Engineer: A phenylalanine stands out among the leucines and acidic residues of this site, on a DUF6894 domain-containing protein from Sphingomonas.

The target sequence is: MARYFFHLNQCGSVTADLEGLDLPDLSAGRETAITAARDVMCGELLNGALCLGCHIDIADAKGHVLLTVRFIDAVHVTGL

The binder starts as this nanobody: EVQLVESGGGLVQAGGSLRLSCVASGIPRGFFFRAWYRQPPGNERDWVATIMAGVTDYADSVKGRFTVSRDNAKNTLYLQMNSLEPEDTATYYCWDNRRKIWGQGTLVTVSS

Co-folded model of the target and the binder:
Amino acid sequence: MARYFFHLNQCGSVTADLEGLDLPDLSAGRETAITAARDVMCGELLNGALCLGCHIDIADAKGHVLLTVRFIDAVHVTGL
Amino acid sequence: EVQLVESGGGLVQAGGSLRLSCVASGIPRGFFFRAWYRQPPGNERDWVATIMAGVTDYADSVKGRFTVSRDNAKNTLYLQMNSLEPEDTATYYCWDNRRKIWGQGTLVTVSS
Repeated sequence: MARYFFHLNQCGSVTADLEGLDLPDLSAGRETAITAARDVMCGELLNGALCLGCHIDIADAKGHVLLTVRFIDAVHVTGL
Repeated sequence: EVQLVESGGGLVQAGGSLRLSCVASGIPRGFFFRAWYRQPPGNERDWVATIMAGVTDYADSVKGRFTVSRDNAKNTLYLQMNSLEPEDTATYYCWDNRRKIWGQGTLVTVSS
């Protein structure tokens, strides 16, 4: 178990996670960030927007970024 | 615009239960970076519980007694509070971390 922090970066605008989540490992953190990215994209799509260049940084309690989950990597895009 | 409105607070005897609601308006469904905080009288605001992407986390003082859940169709976050103790007396606030907004709060009073 470790505490992970999920910072949302939307084209340079950062929404910092001040509380964090206790998760078993970084792999669980990655799955959480993928789901969170999809949640963000769903909300933006309802307003007619989609930013595939956004990302979520998974950080430790010291602020070290352990993994970055890009929005484009959270979905499968076809039909382009 | 975006608002968070808490409800469900009130006076309850120790050992009782309450269910708080936080209704979000002006927010598209499908995105929840939400938390419950509480501010006991004369004290600072303390973290209670978080829900993010279906994953929940709780302060040690409420684990096993409180449950957070959501209803995406109603844009509503719930806090089920069981086995309430006088120490749970506080104003309870809903927090949206993405938009940096608080609700107005709902008062919970637990009498002995």

Analyst: That is the target's Phe6, with numbering sequential along each chain rather than by an antibody scheme. All structures and outcomes here are computed, not measured, and may be mistaken.

Engineer: What happens with the binder's Phe33 to Leu in CDR1 and Val55 to Met in CDR2?

Analyst: The mutant underperforms in silico. In the starting design, Val55 rests on the target's Leu21 and Phe33 has no consistent partner. The mutant cannot be placed reliably, so the cause is unclear.

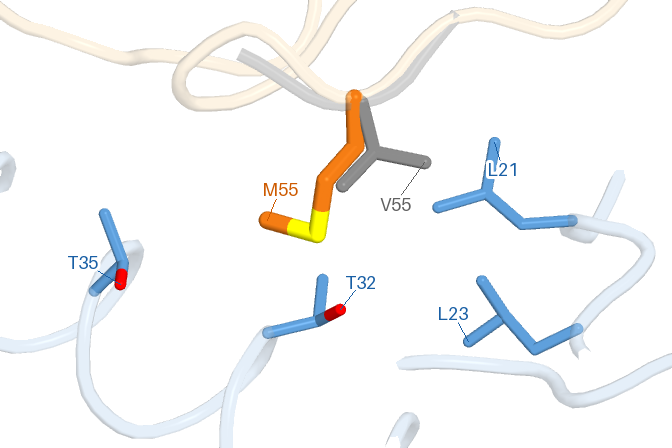
Val55 to Met, overlaid on the parent pose near target Leu21 and Thr32, with the old side chain gray, the new orange and target residues blue. Only one of the repeated predictions is pictured each time, with dashes for its possible hydrogen bonds; the text counts only contacts that most of the models share.

Engineer: And Arg29 to Tyr with Phe33 to Lys, both in CDR1?

Analyst: This is a far better predicted binder and becomes the parent sequence. Lys33 forms salt bridges with the target's Asp17 and Glu19, while Tyr29 keeps the contact with target Leu46. The binder's Phe31 backbone and Arg98 also gain hydrogen bonds. Pairing a positive charge with that acidic patch plausibly helps, though neither edit is isolated.

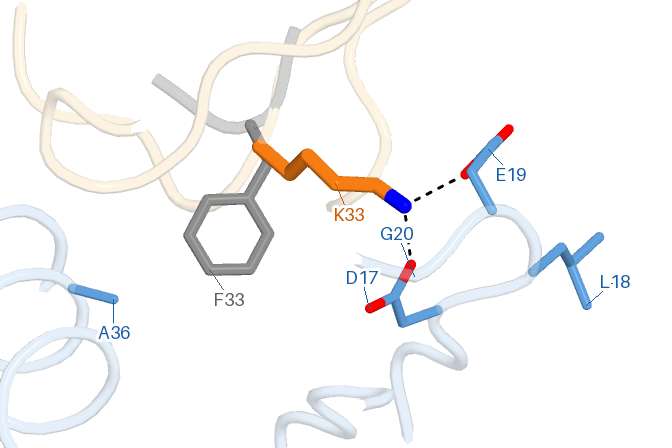
Phe33 to Lys beside target Asp17 and Glu19.

Engineer: What about Pro28 to Val in CDR1 with Arg98 to Thr in CDR3?

Analyst: The calculation strongly disfavors it. Arg98 lies against the target's Leu8, hydrogen-bonds to Gln10 and pairs with Glu44, whereas the short threonine only grazes that area. Val28 likewise retains little of proline's contact with target Gly43, Leu46 and Asn47. Either loss could matter.

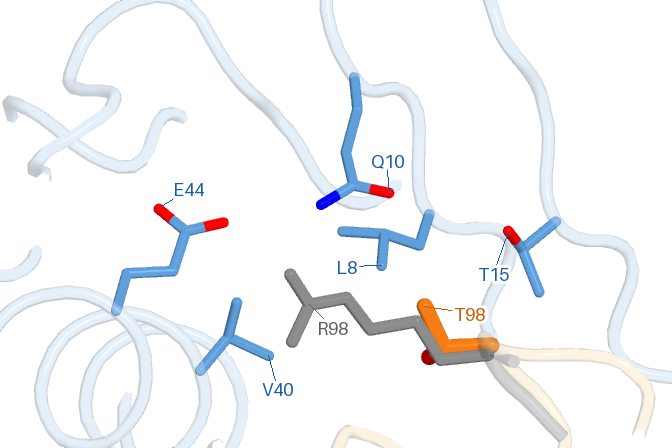
Arg98 to Thr near target Leu8, Gln10 and Glu44.

Engineer: And Pro28 to Thr alone?

Analyst: It performs about the same in silico, so the parent sequence stays. Thr28 makes no lasting contact, and the salt bridge from binder Arg70 to target Asp39 disappears, suggesting that this bridge and proline's packing are dispensable.

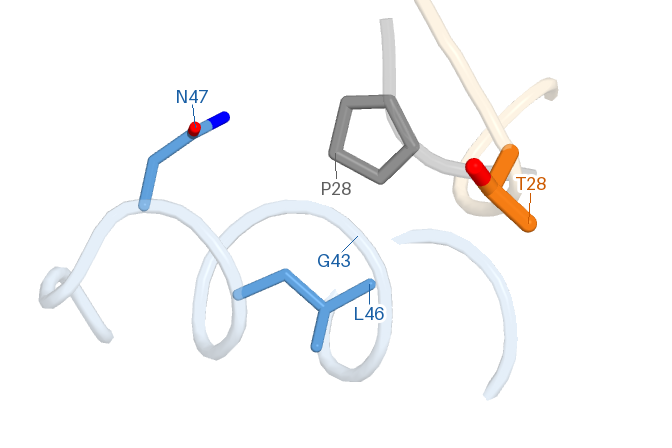
Pro28 to Thr near target Gly43, Leu46 and Asn47.

Engineer: What if Pro28 to Thr comes with Arg98 to Leu?

Analyst: That mutant outperforms the parent sequence in silico, and both edits carry forward. Since Thr28 alone is neutral, Leu98 probably makes the difference, yet it gives up arginine's polar bonds and only brushes the target's Leu8, Gln10 and Thr15. The benefit may be indirect: binder Tyr29 and Phe32 now reach target Cys42 and Thr15 respectively, and Gly30 replaces Phe31 in hydrogen-bonding to target Asp39.

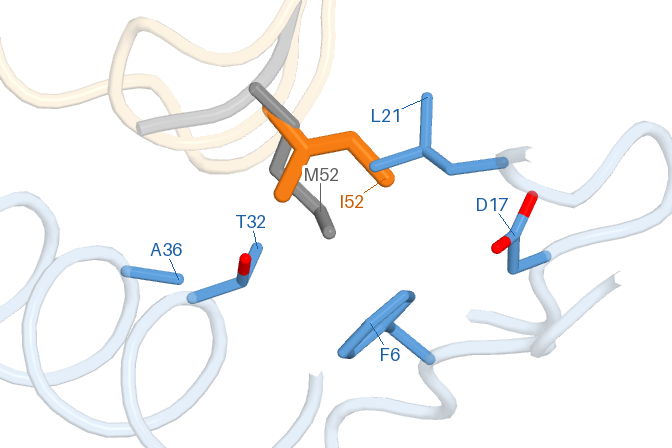
Met52 to Ile near target Phe6 and Leu21.

Engineer: Just before that comes Met52 to Ile in CDR2 with Asn97 to Trp in CDR3, made on the parent sequence that still has Pro28 and Arg98. How does it fare?

Analyst: It is a much poorer predicted binder. Ile52 keeps methionine's contacts with the target's Phe6 and Leu21. Trp97 exchanges a hydrogen bond to the target's Ala16 backbone for contact with Leu18 and Glu19, possibly a costly trade.

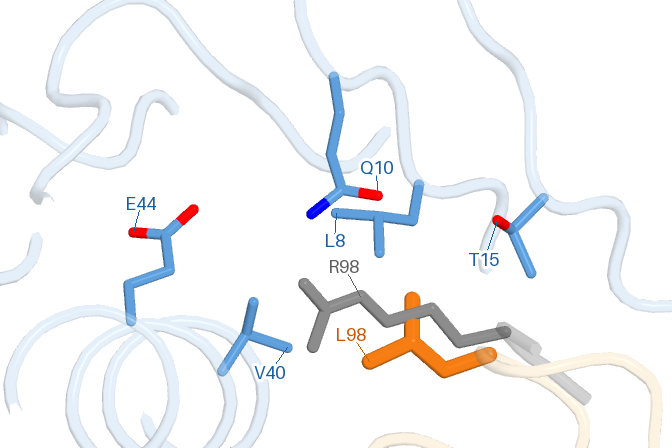
Arg98 to Leu near target Leu8, Gln10 and Thr15.

Engineer: With Thr28 and Leu98 in place, how do Ala53 to Pro and Asp57 to Ile fare in CDR2?

Analyst: They are heavily disfavored by the calculation, with no dependable pose. Isoleucine cannot reproduce Asp57's salt bridge to the target's Arg3 or its hydrogen bond to the Asp22 backbone. Proline might also distort the loop where Ala53 meets the target helix.

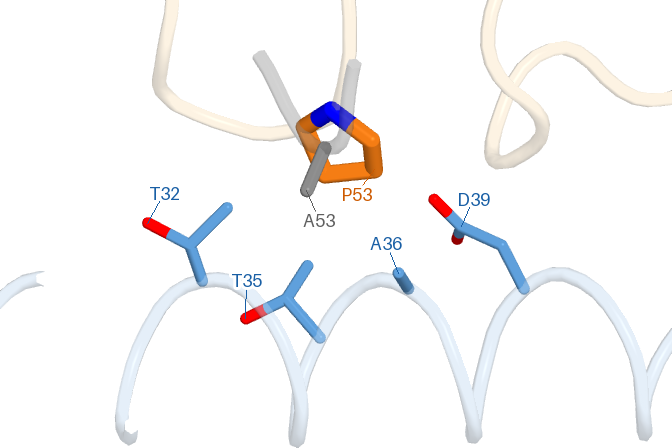
Ala53 to Pro, overlaid on the parent pose near target Thr32, Thr35 and Ala36.

Engineer: And Met52 to Gln with Asp57 to Arg?

Analyst: The mutant underperforms badly in silico, and its placement is uncertain. Glutamine would bring a polar amide against the target's Phe6 and Leu21, and arginine would face the like charge of target Arg3. Both are plausible penalties.

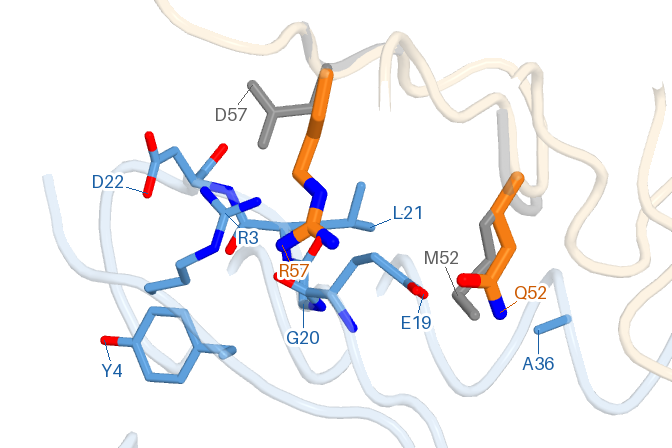
Met52 to Gln and Asp57 to Arg, overlaid on the parent pose near target Arg3, Leu21 and Asp22.

Engineer: What does Met52 to Ile do by itself?

Analyst: It is favored by the calculation and joins the parent sequence. Isoleucine covers the same target Phe6 and Leu21, perhaps benefiting from being less flexible. The binder's framework Lys63 gains a salt bridge to target Asp22, and Asn97 reaches target Thr15. This implicates Trp97 in the earlier setback, although the parent sequence differs.

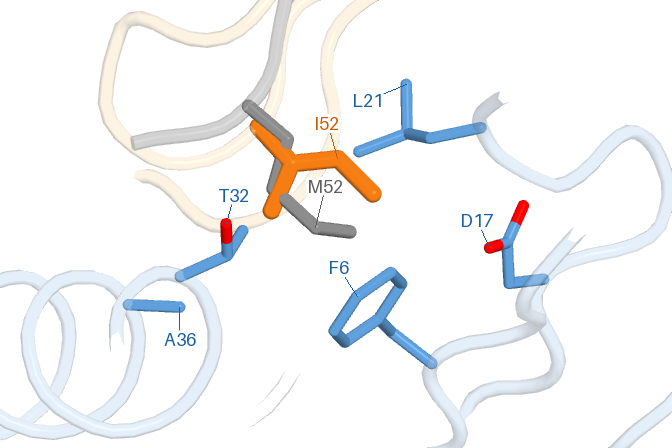
Met52 to Ile among target Phe6, Leu21 and Ala36.

Engineer: How about Tyr29 to Asp with Ile52 to Tyr?

Analyst: Predicted binding is far poorer. Asp29 keeps the target's Leu46 but loses Cys42. Tyr52 extends to target Thr32 and Ala36, yet the Lys63 bridge and contacts with target Thr15 vanish. The larger ring may shift the interface.

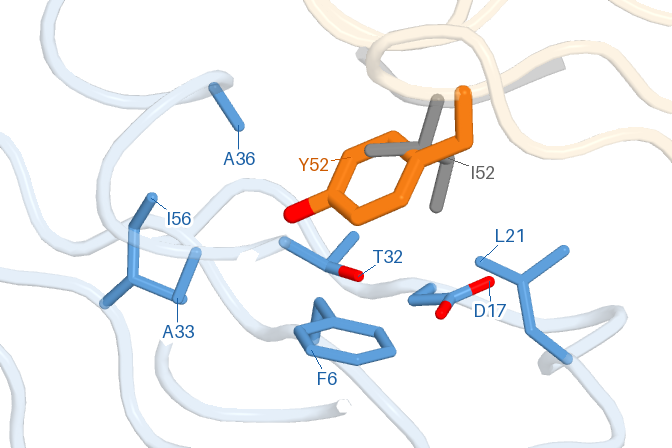
Ile52 to Tyr among target Phe6, Leu21, Thr32 and Ala36.

Engineer: And Gly30 to Arg with Phe32 to Thr, in CDR1?

Analyst: The calculation strongly disfavors the pair and finds no trustworthy pose. Phe32 normally spans the target's Phe6, Leu8, Thr15, Ala36 and Val40, a largely hydrophobic surface that threonine is probably too small to cover. Arginine may also crowd the helix that Gly30 skims.

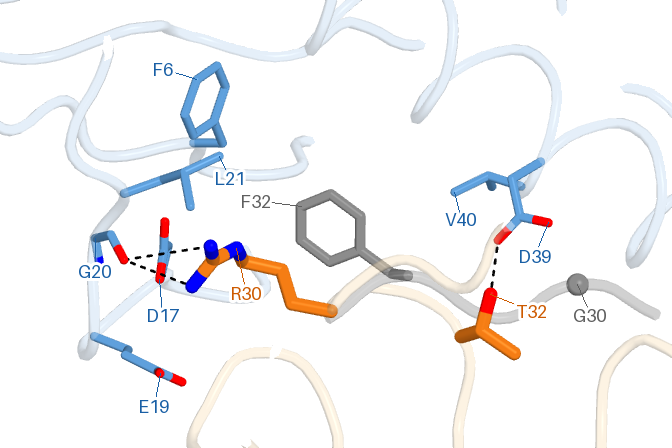
Phe32 to Thr and Gly30 to Arg near target Phe6, Asp39 and Val40.

Engineer: Suppose Phe32 to Thr comes with Ile52 to Val instead?

Analyst: This too is a much poorer predicted binder, without a settled pose. Both edits shrink side chains that meet the target's Phe6, so lost hydrophobic packing is a reasonable inference.

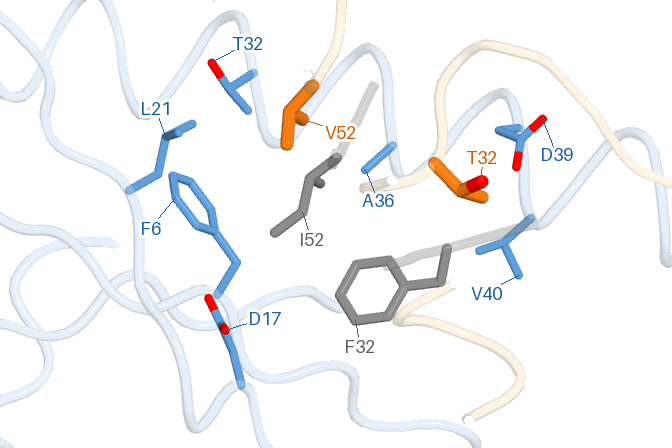
Phe32 to Thr and Ile52 to Val near target Phe6, Leu21 and Val40.

Engineer: What of Ile52 to Asn with Leu98 to Thr?

Analyst: It greatly underperforms in silico, and its contacts cannot be assigned. Polar asparagine probably suits the target's Phe6 and Leu21 poorly, but replacing the lightly touching Leu98 could contribute too.

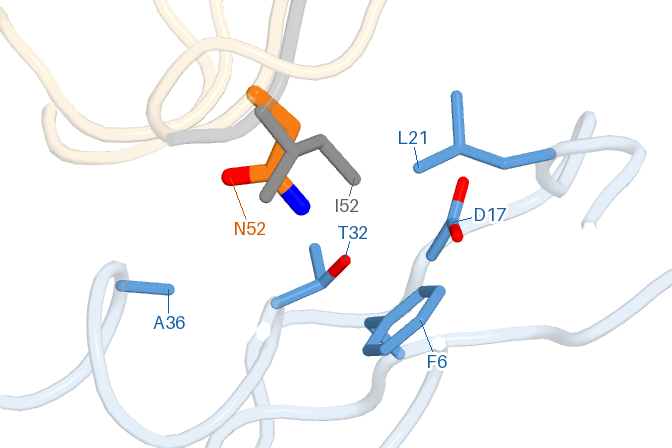
Ile52 to Asn, overlaid on the parent pose near target Phe6 and Leu21.

Engineer: And Ala53 to Tyr alone?

Analyst: That edit is sharply disfavored by the calculation. Alanine sits against the target's Thr35 and Ala36, while tyrosine meets Thr35 and Asp39. Despite some gains nearby, binder Val55 leaves target Leu21 and the Lys63 bridge breaks. The helix seems to leave too little room for a ring.

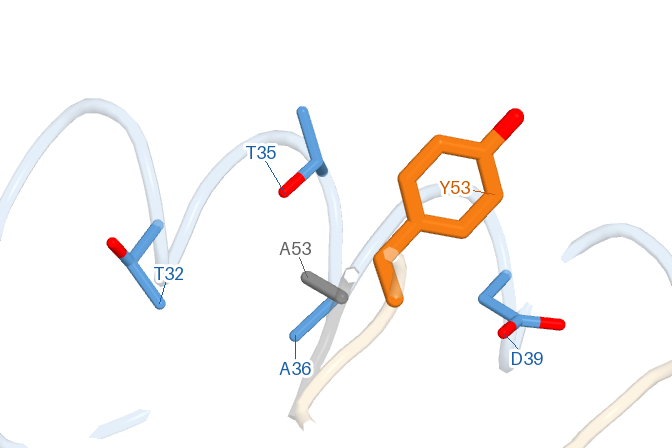
Ala53 to Tyr beside target Thr35, Ala36 and Asp39.

Engineer: What happens with Gly30 to Asp and Ile52 to Val?

Analyst: Together they make a far poorer predicted binder. Val52 keeps the target's Leu21 but loses Phe6. Asp30, like glycine, only skims the helix, yet puts a negative charge near target Asp39. Either could be responsible.

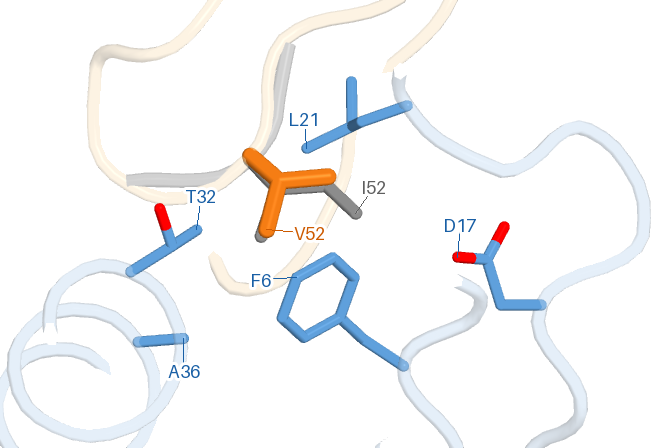
Ile52 to Val near target Phe6 and Leu21.

Engineer: And Tyr29 to Trp with Gly30 to Gln?

Analyst: In silico, it underperforms by a wide margin. Gln30 adds a hydrogen bond to the target's Val40 backbone, but Trp29 loses target Cys42, binder Thr50 leaves target Leu21, and the Lys63 bridge goes. Extra bulk in CDR1 may unsettle the fit elsewhere.

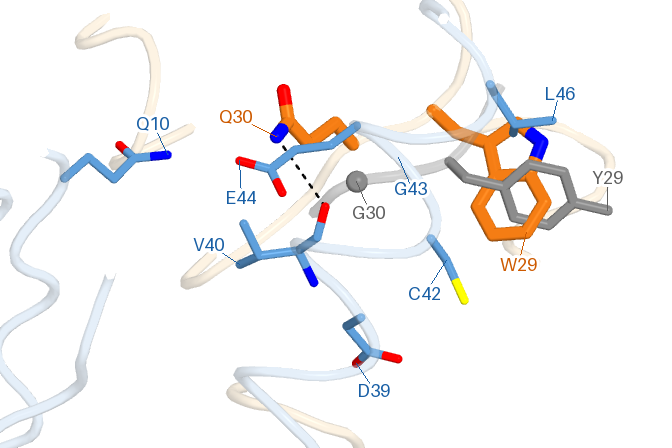
Gly30 to Gln and Tyr29 to Trp near target Val40, Cys42 and Leu46.

Engineer: What about Leu98 to Ile?

Analyst: It is strongly disfavored by the calculation. Isoleucine meets the target's Leu8 more fully, but binder Tyr29 loses Cys42, Phe32 loses Thr15 and Lys63 loses Asp22. Branching next to the backbone, shared with threonine, may reshape CDR3.

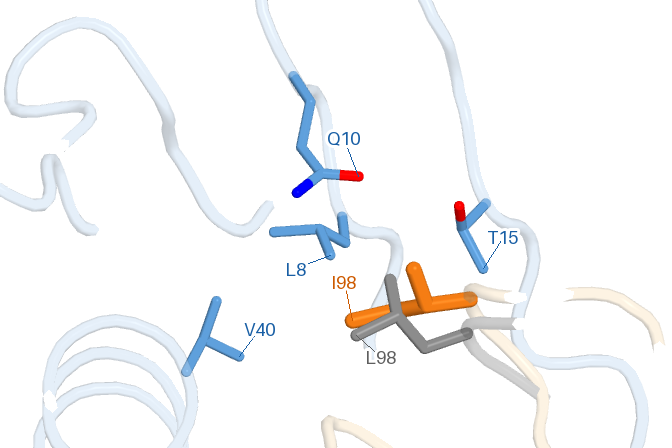
Leu98 to Ile near target Leu8, Gln10 and Thr15.

Engineer: Which design comes out best overall?

Analyst: The one carrying Thr28, Tyr29, Lys33, Ile52 and Leu98. It is a far better predicted binder than the start, with a confidently modelled interface.

Its sequence is: EVQLVESGGGLVQAGGSLRLSCVASGITYGFFKRAWYRQPPGNERDWVATIIAGVTDYADSVKGRFTVSRDNAKNTLYLQMNSLEPEDTATYYCWDNLRKIWGQGTLVTVSS

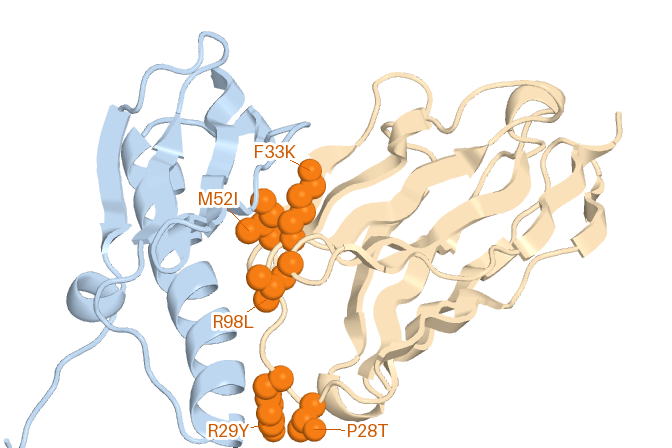
The final complex, with the target pale blue, the binder pale orange and side chains that differ from the start as orange spheres.

Engineer: So what does this target want from a binder?

Analyst: The predictions favor a hydrophobic center, with the binder's aromatic Phe32 and aliphatic Ile52 against target Phe6, and Tyr29 on target Cys42 and Leu46. Around it they favor polar partners: Lys33 for the target's Asp17 and Glu19, Asp57 for its Arg3, and Asn97 for its Ala16 backbone. Binder positions 30 and 53 appear best kept small, and 98 prefers leucine. The predictions argue against tyrosine at 53 and isoleucine at 98 and, less certainly because those edits come in pairs, against shrinking Phe32, replacing Asp57 or Asn97, or making position 52 polar, smaller or aromatic.